# Substitutions in a nanobody directed at a TsaA-like domain-containing protein

The target is a TsaA-like domain-containing protein, possibly a single domain of it. Its site combines a polar loop and short helix with a largely hydrophobic strand surface edged by charged residues.

Target sequence: MKLTPIGTAHTEYQTKEEAPKQGKYSDKTATIEIFSEYKKGLEDVSDLEFIVVLYWQDKSDRSTLSAQPPFANREYGVFATRSPNRPNPIALCVCELVSVEDNKLEVTGLDALDGSPILDIKAYSQDIDTNKSVTKDDQ

Starting nanobody (VHH, 117 residues): QVQLAESGGGLVQPGGSLRLSCSASGGNGIIPSMGWYRQAPGKQRELVASIQLIEPIRTNYADSVKGRFTISRDNVEKRVYLEMNNLKPEDTAVYYCNAYARREDYWGQGTQVTVSS

The predicted pose of the binder on its target:
């Protein structure tokens, strides 16, 4: 199996320290540039208010299967965490779509480092992405 | 327009605990983040805790409350909570719920929290 990037993120974040850390949704804009061979896939995307963006975290350590989350007192198996350091460092980020022009999407909320490969884009729906997500903490 | 309803404030002794709740209603659409701010007399409103409600889910806390306060959300409803433990007199303030949606901030009316012997 081989993943093929479909585009590139253009953000103001050059380092992990510059990426958003706050729990408040950022209104800073970023550009997702889709490579010309995939441009047809952007048809009808402008009708969407929010999109799911999957991108590759290039600077991750891909050799670990363990992580220690913030505020944890031990390591966990990496798949029980959101650590970027994992065998396949795919990040998921829900973004507000501001505009689509040619092969470029202007979005807010994208937390990728500048130059990050875009793997996929999907429509976001509150009913699809949240309706059936119930955690133990809700009980 | 988004409307916010707060509850849970009150008077408590130092070392005590309170739980604030805020529900969002009105407006059609996604609320990307919610949070709590507080304002003591003569001071500016300051962030206490915030939570991004769309992926990636993340939280942020003011340094003065880390380890003592916890923000959480109801996964089914547009509601957030602030669990406040080990309260100190310095935590006395009006606490305001905040929601960020459609590039605007929305505010509740505020709920008084008083920590006093």
């Amino acid at each position: 199996m081989k993943l093929t990037p479909i585009g590139t993120a253009h953000t103001e974040y050059q380092t992990k320290e510059e990426a958003p850390k706050q729990g408040k949704y950022s209104d800073k804009t970023a550009t997702i540039e889709i490579f010309s061979e995939y441009k047809k896939g952007l048809e009808d995307v402008s009708d969407l208010e929010f999109i799911v963006v999957l991108y590759w975290q290039d600077k991750s350590d891909r050799s670990t299967l363990s992580a220690q989350p913030p505020f944890a007192n031990r390591e966990y198996g990496v798949f029980a965490t959101r650590s970027p350091n994992r065998p396949n460092p795919i990040a998921l980020c829900v973004c507000e779509l501001v505009s689509v022009e040619d092969n470029k999407l202007e979005v807010t909320g994208l937390d990728a480092l500048d130059g990050s490969p875009i793997l996929d884009i999907k429509a976001y729906s509150q009913d699809i992405d949240t309706n059936k997500s119930v955690t133990k903490d809700d009980q | 327009q988004v409307q916010l309803a707060e509850s849970g404030g009150g008077l408590v002794q130092p070392g005590g605990s309170l739980r604030l709740s805020c529900s969002a209603s009105g407006g059609n659409g996604i609320i990307p983040s919610m949070g709590w701010y507080r304002q003591a007399p003569g001071k500016q409103r300051e962030l206490v805790a915030s939570i991004q409600l769309i992926e990636p889910i993340r939280t942020n806390y003011a340094d003065s409350v880390k380890g003592r306060f916890t923000i959480s959300r109801d996964n089914v409803e547009k509601r957030v909570y602030l669990e406040m433990n080990n309260l100190k007199p310095e935590d006395t303030a009006v606490y305001y719920c905040n929601a960020y949606a459609r590039r605007e901030d929305y505010w509740g009316q505020g709920t008084q929290v008083t920590v006093s012997s």

All structures and binding changes described here are computed predictions, not measurements. Residues are numbered sequentially along each chain rather than by an antibody convention. Each step modifies the best design so far, called the parent sequence, and is compared with it.

## Step 1: I30N/I51S/Q52L/P56H

Bearing I30N/I51S/Q52L/P56H, the binder is predicted to bind much less strongly. In the parent, CDR1 Ile30 rests against target Phe50, Tyr124 and Gln126. In CDR2, Ile51 grazes target Gly23, Gln52 meets target Gly23 and Tyr25, and Pro56 lies on target Cys93. The variant has no reliable placement. A polar asparagine plausibly suits the aromatic patch poorly, but the substitutions cannot be separated.

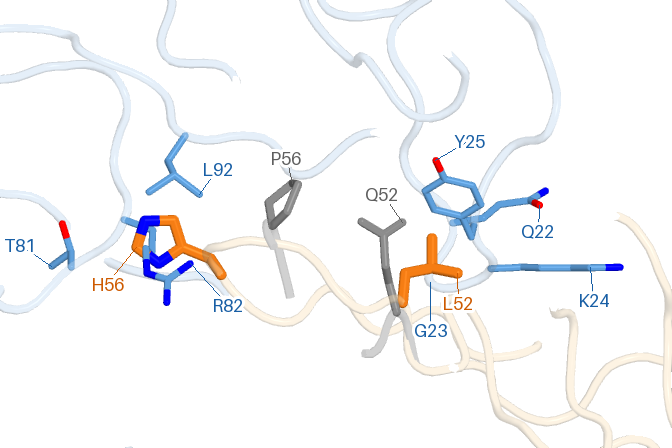
Q52L and P56H overlaid on the parent pose, with old side chains gray, new ones orange and target residues, including Gly23, Tyr25 and Arg82, blue. Dashes in these pictures mark polar contacts in a single prediction; the discussion ignores those that don't recur across predictions.

## Step 2: I30V/P32L/R58E

The predicted effect of I30V/P32L/R58E is to reduce binding sharply. Binder Ile30 and Pro32 share target Phe50, while CDR2 Arg58 forms a salt bridge with target Asp111. No dependable complex emerges, but glutamate would be expected to repel Asp111, and resizing the CDR1 side chains may spoil their fit.

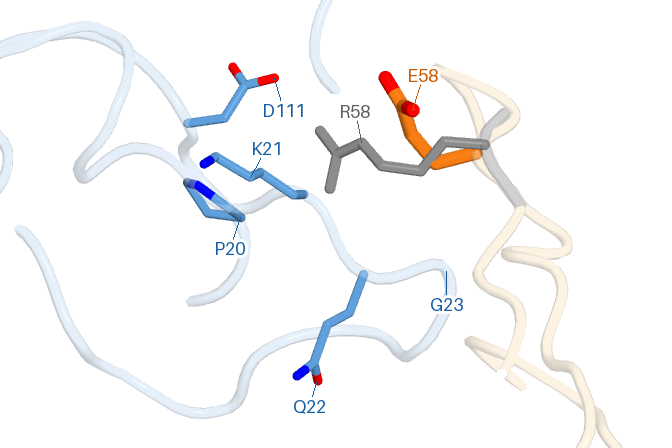
R58E overlaid on the parent pose, near target Lys21, Gln22 and Asp111.

## Step 3: Y100D

Y100D yields a much looser binder in the model. CDR3 Tyr100 lies against target Lys24 and Tyr25 and hydrogen-bonds to target Asp27. Where the aspartate sits is uncertain. In this parent, the ring probably supplies packing that a short carboxylate cannot replace.

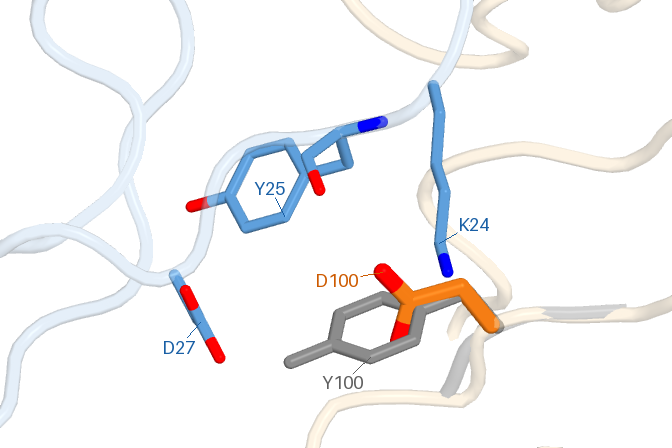
Y100D overlaid on the parent pose, near target Lys24, Tyr25 and Asp27.

## Step 4: I51L/I57F/R58T/R102H

For I51L/I57F/R58T/R102H, the model expects binding to fall steeply. The binder's isoleucines only brush the target, whereas Arg58 and CDR3 Arg102 pair with target Asp111 and Glu49, respectively. Losing these charges may contribute, although the variant's own contacts are unresolved.

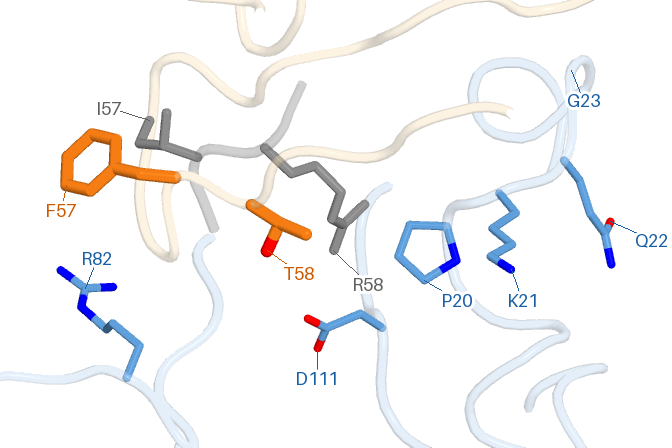
R58T and I57F with target Lys21, Gln22, Arg82 and Asp111.

## Step 5: S33A

S33A is predicted to leave the binder less able to bind. CDR1 Ser33 sits against target Lys24 and Tyr25 and hydrogen-bonds to the Tyr25 backbone. Alanine lacks the hydroxyl, which suggests that this bond helps in the present arrangement, though the variant cannot be placed with certainty.

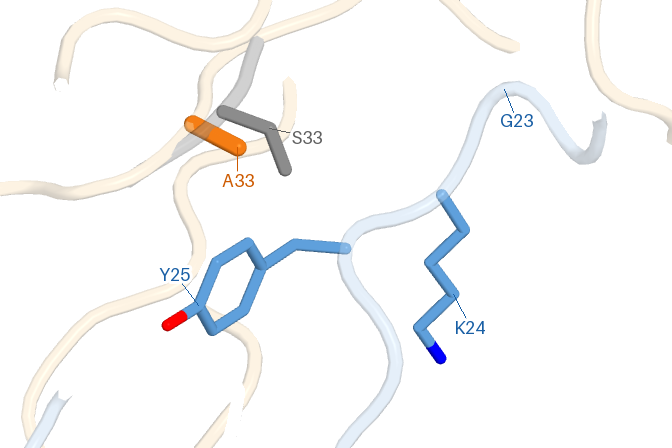
S33A with target Gly23, Lys24 and Tyr25.

## Step 6: I30P/S50D/R58M/Y100W

With I30P/S50D/R58M/Y100W installed, the binder is expected to prove far inferior. CDR2 Ser50 touches target Gly23 and hydrogen-bonds to the target Lys24 backbone, where a carboxylate may be hard to accommodate. Methionine cannot retain the Arg58 salt bridge, and the packing residues Ile30 and Tyr100 both change shape. Without a settled structure, the cause remains open.

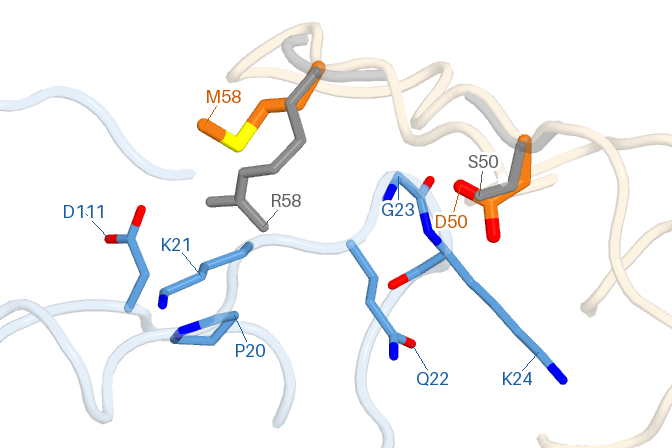
R58M and S50D overlaid on the parent pose, near target Gly23, Lys24 and Asp111.

## Step 7: P32V/I54R/E55R/R58K

Bearing P32V/I54R/E55R/R58K, the binder is computed to bind far more weakly. CDR2 Ile54 nestles among target Tyr25, Phe50, Val94 and Tyr124, and its neighbor Glu55 pairs with target Arg82. The arginines would put charge into a hydrophobic patch and a like charge beside Arg82. This is inference, since no clear binding mode is found and binder Pro32 and Arg58 also change.

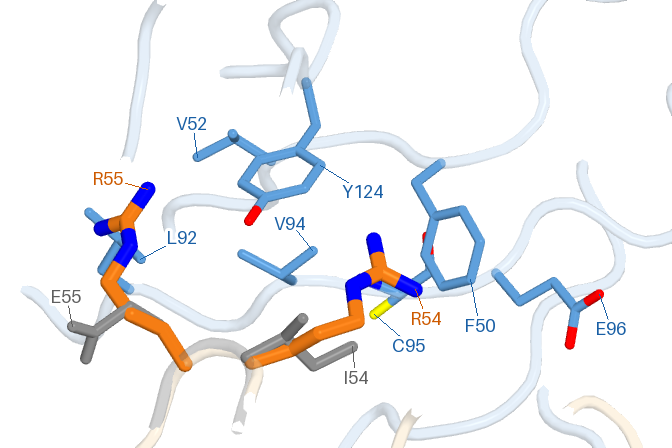
E55R and I54R overlaid on the parent pose, near target Phe50, Leu92, Val94 and Tyr124.

## Step 8: P56E/R58A/T59H/R103T

What P56E/R58A/T59H/R103T does to predicted binding is reduce it. Binder Thr59 (CDR2) and Arg103 (CDR3) make only glancing contacts. Likelier causes are the loss of Pro56 from target Cys93 and of Arg58 from target Asp111, although the new interface is poorly defined.

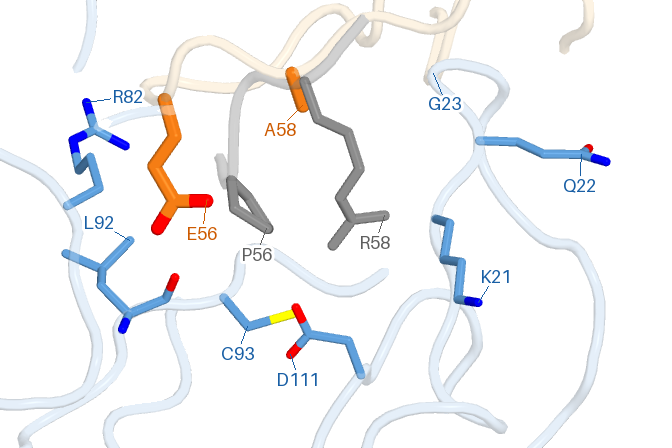
P56E and R58A overlaid on the parent pose, near target Arg82, Cys93 and Asp111.

## Step 9: Q52N

Q52N, applied to this binder, yields much looser modelled binding. Binder Gln52 shares a backbone hydrogen bond with target Gly23 and lies against Gly23 and Tyr25. Asparagine keeps the amide but is one methylene shorter, so reach may matter here. The variant gives no trustworthy geometry to confirm this.

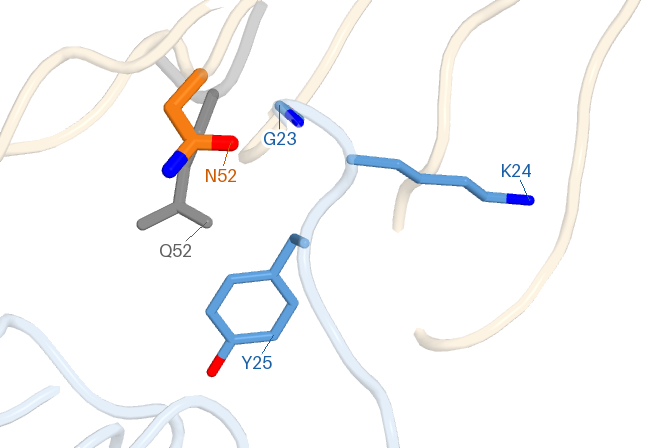
Q52N overlaid on the parent pose, near target Gly23, Lys24 and Tyr25.

## Step 10: E55P

For E55P, the model expects binding to rise greatly. Binder Glu55 contacts target Leu92 and Val94, shares a backbone hydrogen bond with Val94 and forms a salt bridge with target Arg82. Pro55 keeps the packing and the backbone bond and also reaches target Tyr124. The Arg82 bridge disappears, as does that between binder Arg102 and target Glu49.

A compact nonpolar ring probably suits this strand surface better than a carboxylate, and proline may also hold CDR2 in shape for backbone pairing. E55P is carried forward into the parent sequence.

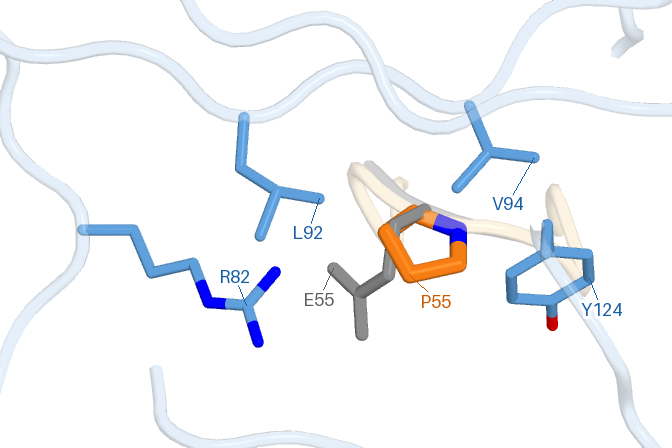
E55P with target Arg82, Leu92, Val94 and Tyr124.

## Step 11: Y100G

Y100G is expected to leave the binder far less able to bind. Binder Tyr100 still covers target Lys24 and Tyr25 and hydrogen-bonds to target Asp27. Glycine removes the side chain and may loosen CDR3, either of which could explain why the model finds no definite placement.

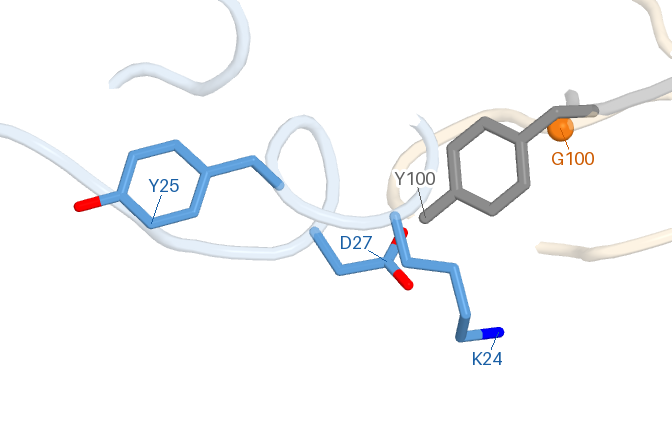
Y100G with target Lys24, Tyr25 and Asp27.

## Step 12: S33Y/S50W/Q52R/R102K

With S33Y/S50W/Q52R/R102K installed, the binder is predicted to prove superior. In the parent, binder Ser33, Ser50 and Gln52 hydrogen-bond to the target backbone from Gly23 to Tyr25. The nanobody now shifts, so that Trp50 rests on target Tyr25 and Arg52 hydrogen-bonds to the target Val94 backbone. Tyr33 only skims target Gly109, and Lys102, like the arginine before it, scarcely reaches target Glu49 and Glu96. Binder Pro32 and Ile54 leave Tyr25, and Pro55 leaves target Leu92.

Aromatic packing by tryptophan and the long reach of arginine may outweigh these losses, but neither is tested alone. All four substitutions enter the parent sequence.

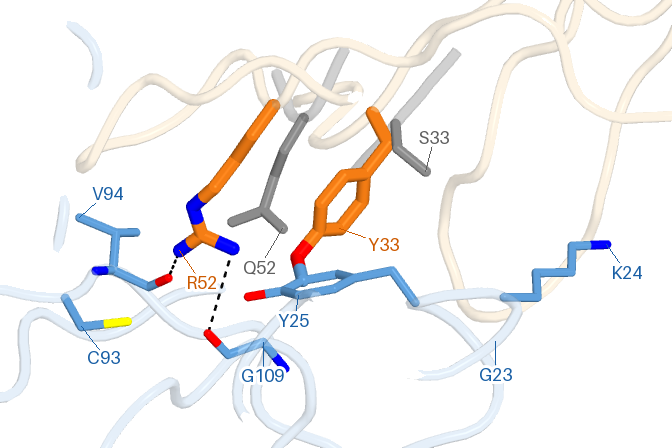
Q52R and S33Y with target Gly23, Tyr25, Val94 and Gly109.

## Step 13: N28S/Y33S/W50S/P55L

Bearing N28S/Y33S/W50S/P55L, the binder is modelled as binding less strongly. CDR1 position 28 has no persistent contact before or after. Ser33 returns to target Tyr25, which binder Pro32, Arg52 and Ile54 also now touch, while Ser50 meets target Lys24. Leu55 keeps the backbone bond to target Val94 but trades packing on Val94 and Tyr124 for Leu92.

The regained contacts do not explain the decline. Loss of the tryptophan ring or of proline's rigidity may, and the parent sequence is retained.

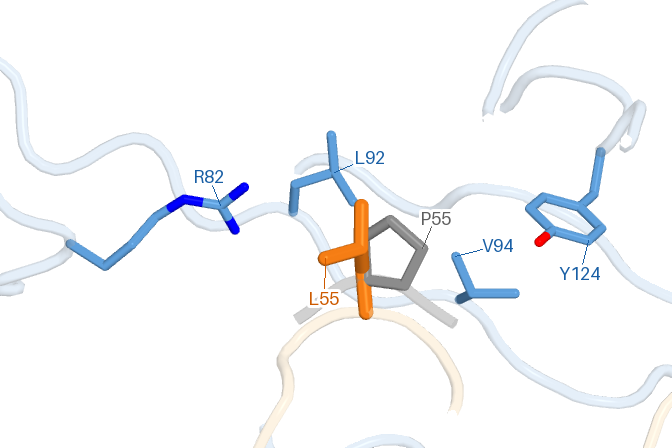
P55L with target Arg82, Leu92, Val94 and Tyr124.

## Step 14: N28K/Y33A/Y100D

Relative to the parent sequence, the computed effect of N28K/Y33A/Y100D is to improve binding. In this parent, binder Tyr100 merely grazes target Ser26, and Tyr33 is similarly peripheral. The nanobody shifts again. Asp100 forms a salt bridge with target Lys24 and hydrogen-bonds to the target's Ser26 side chain and the backbone of Tyr25 and Ser26. Ala33 and Pro32 settle on target Tyr25, and framework Tyr37 and Leu47 reach target Lys24 and Gln22, respectively. Lys28 makes no lasting contact.

Asp100 and Ala33 each weakened predicted binding in the starting design. A plausible reading is that step 12 had already removed the original roles of these positions, leaving a small residue free to approach Tyr25 and a carboxylate free to engage nearby donors. Their separate shares are unknown, and all three substitutions are carried forward.

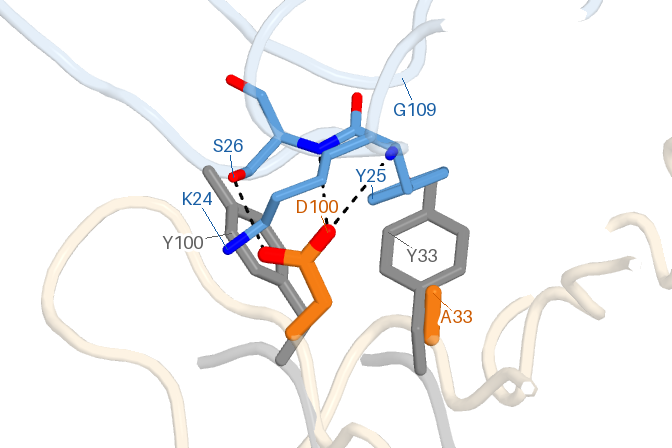
Y100D and Y33A with target Lys24, Tyr25, Ser26 and Gly109.

## Step 15: I30Q/P56E/A101S

I30Q/P56E/A101S yields what is predicted to be a much looser binder. Binder Ile30 still occupies the patch of target Phe50, Tyr124 and Gln126, and Pro56 still covers target Cys93, while CDR3 Ala101 is marginal. The variant's orientation is uncertain, but polar side chains probably serve these packing sites poorly.

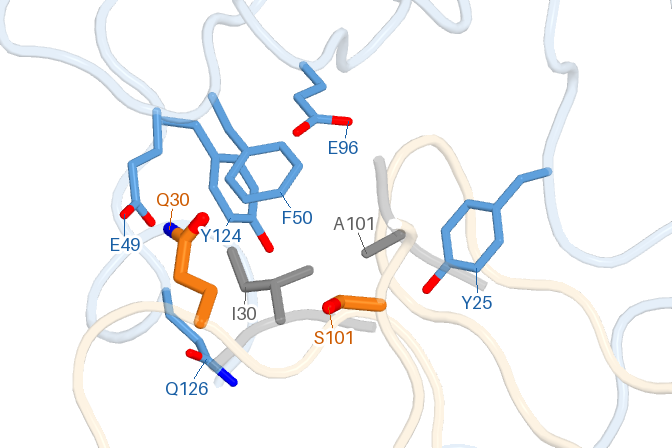
I30Q and A101S with target Phe50, Glu96, Tyr124 and Gln126.

## Step 16: I30R/P56I/R58K/D105G

For I30R/P56I/R58K/D105G, the model expects a large fall in binding. Besides altering binder Ile30 and Pro56, the substitutions remove the salt bridge from CDR3 Asp105 to target Lys24 and shorten the basic side chain facing target Asp111. Any of these could contribute, and no reliable complex is available to distinguish them.

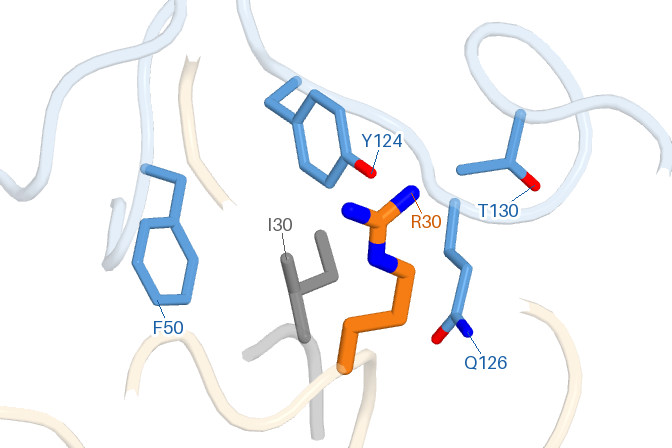
I30R with target Phe50, Tyr124, Gln126 and Thr130.

## The resulting design

The best design is that of step 14, which carries N28K/S33A/S50W/Q52R/E55P/Y100D/R102K relative to the start. It is predicted to bind far better than the starting nanobody, through a well-defined interface.

Final sequence: QVQLAESGGGLVQPGGSLRLSCSASGGKGIIPAMGWYRQAPGKQRELVAWIRLIPPIRTNYADSVKGRFTISRDNVEKRVYLEMNNLKPEDTAVYYCNADAKREDYWGQGTQVTVSS

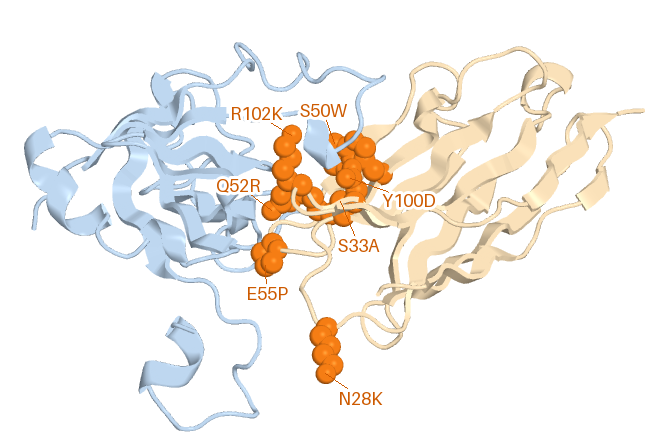
The whole final complex, with the target pale blue, the binder pale orange and side chains that differ from the start as orange spheres.

## What the predictions favor at this site

On the target surface formed by Phe50, Cys93, Val94 and Tyr124, the predictions favor nonpolar binder residues: Ile30, Pro32, Ile54, Pro55 and Pro56. Pro55, which preserves backbone pairing with Val94, is the only gain traced to a single substitution.

Around target Tyr25, they favor a combination of a small residue at binder position 33, an aromatic one at 50 and a long hydrogen-bond donor at 52. In that setting, acidic side chains at binder positions 100 and 105 complement target Lys24, and Arg58 complements target Asp111. Binder Lys102 and Arg103 add backbone hydrogen bonds to target Glu96, while framework residues pack along the target's Lys21, Gln22 and Lys24.

The predictions disfavor polar or charged replacements for binder Ile30, Ile54 and Pro56, and every variant lacking Arg58 fares worse, although all of this evidence comes from combined substitutions. Trimming a well-engaged side chain at position 33, 52 or 100 on its own is also disfavored. Such preferences can change when the binder shifts, so a substitution is best judged against the contacts of its current parent.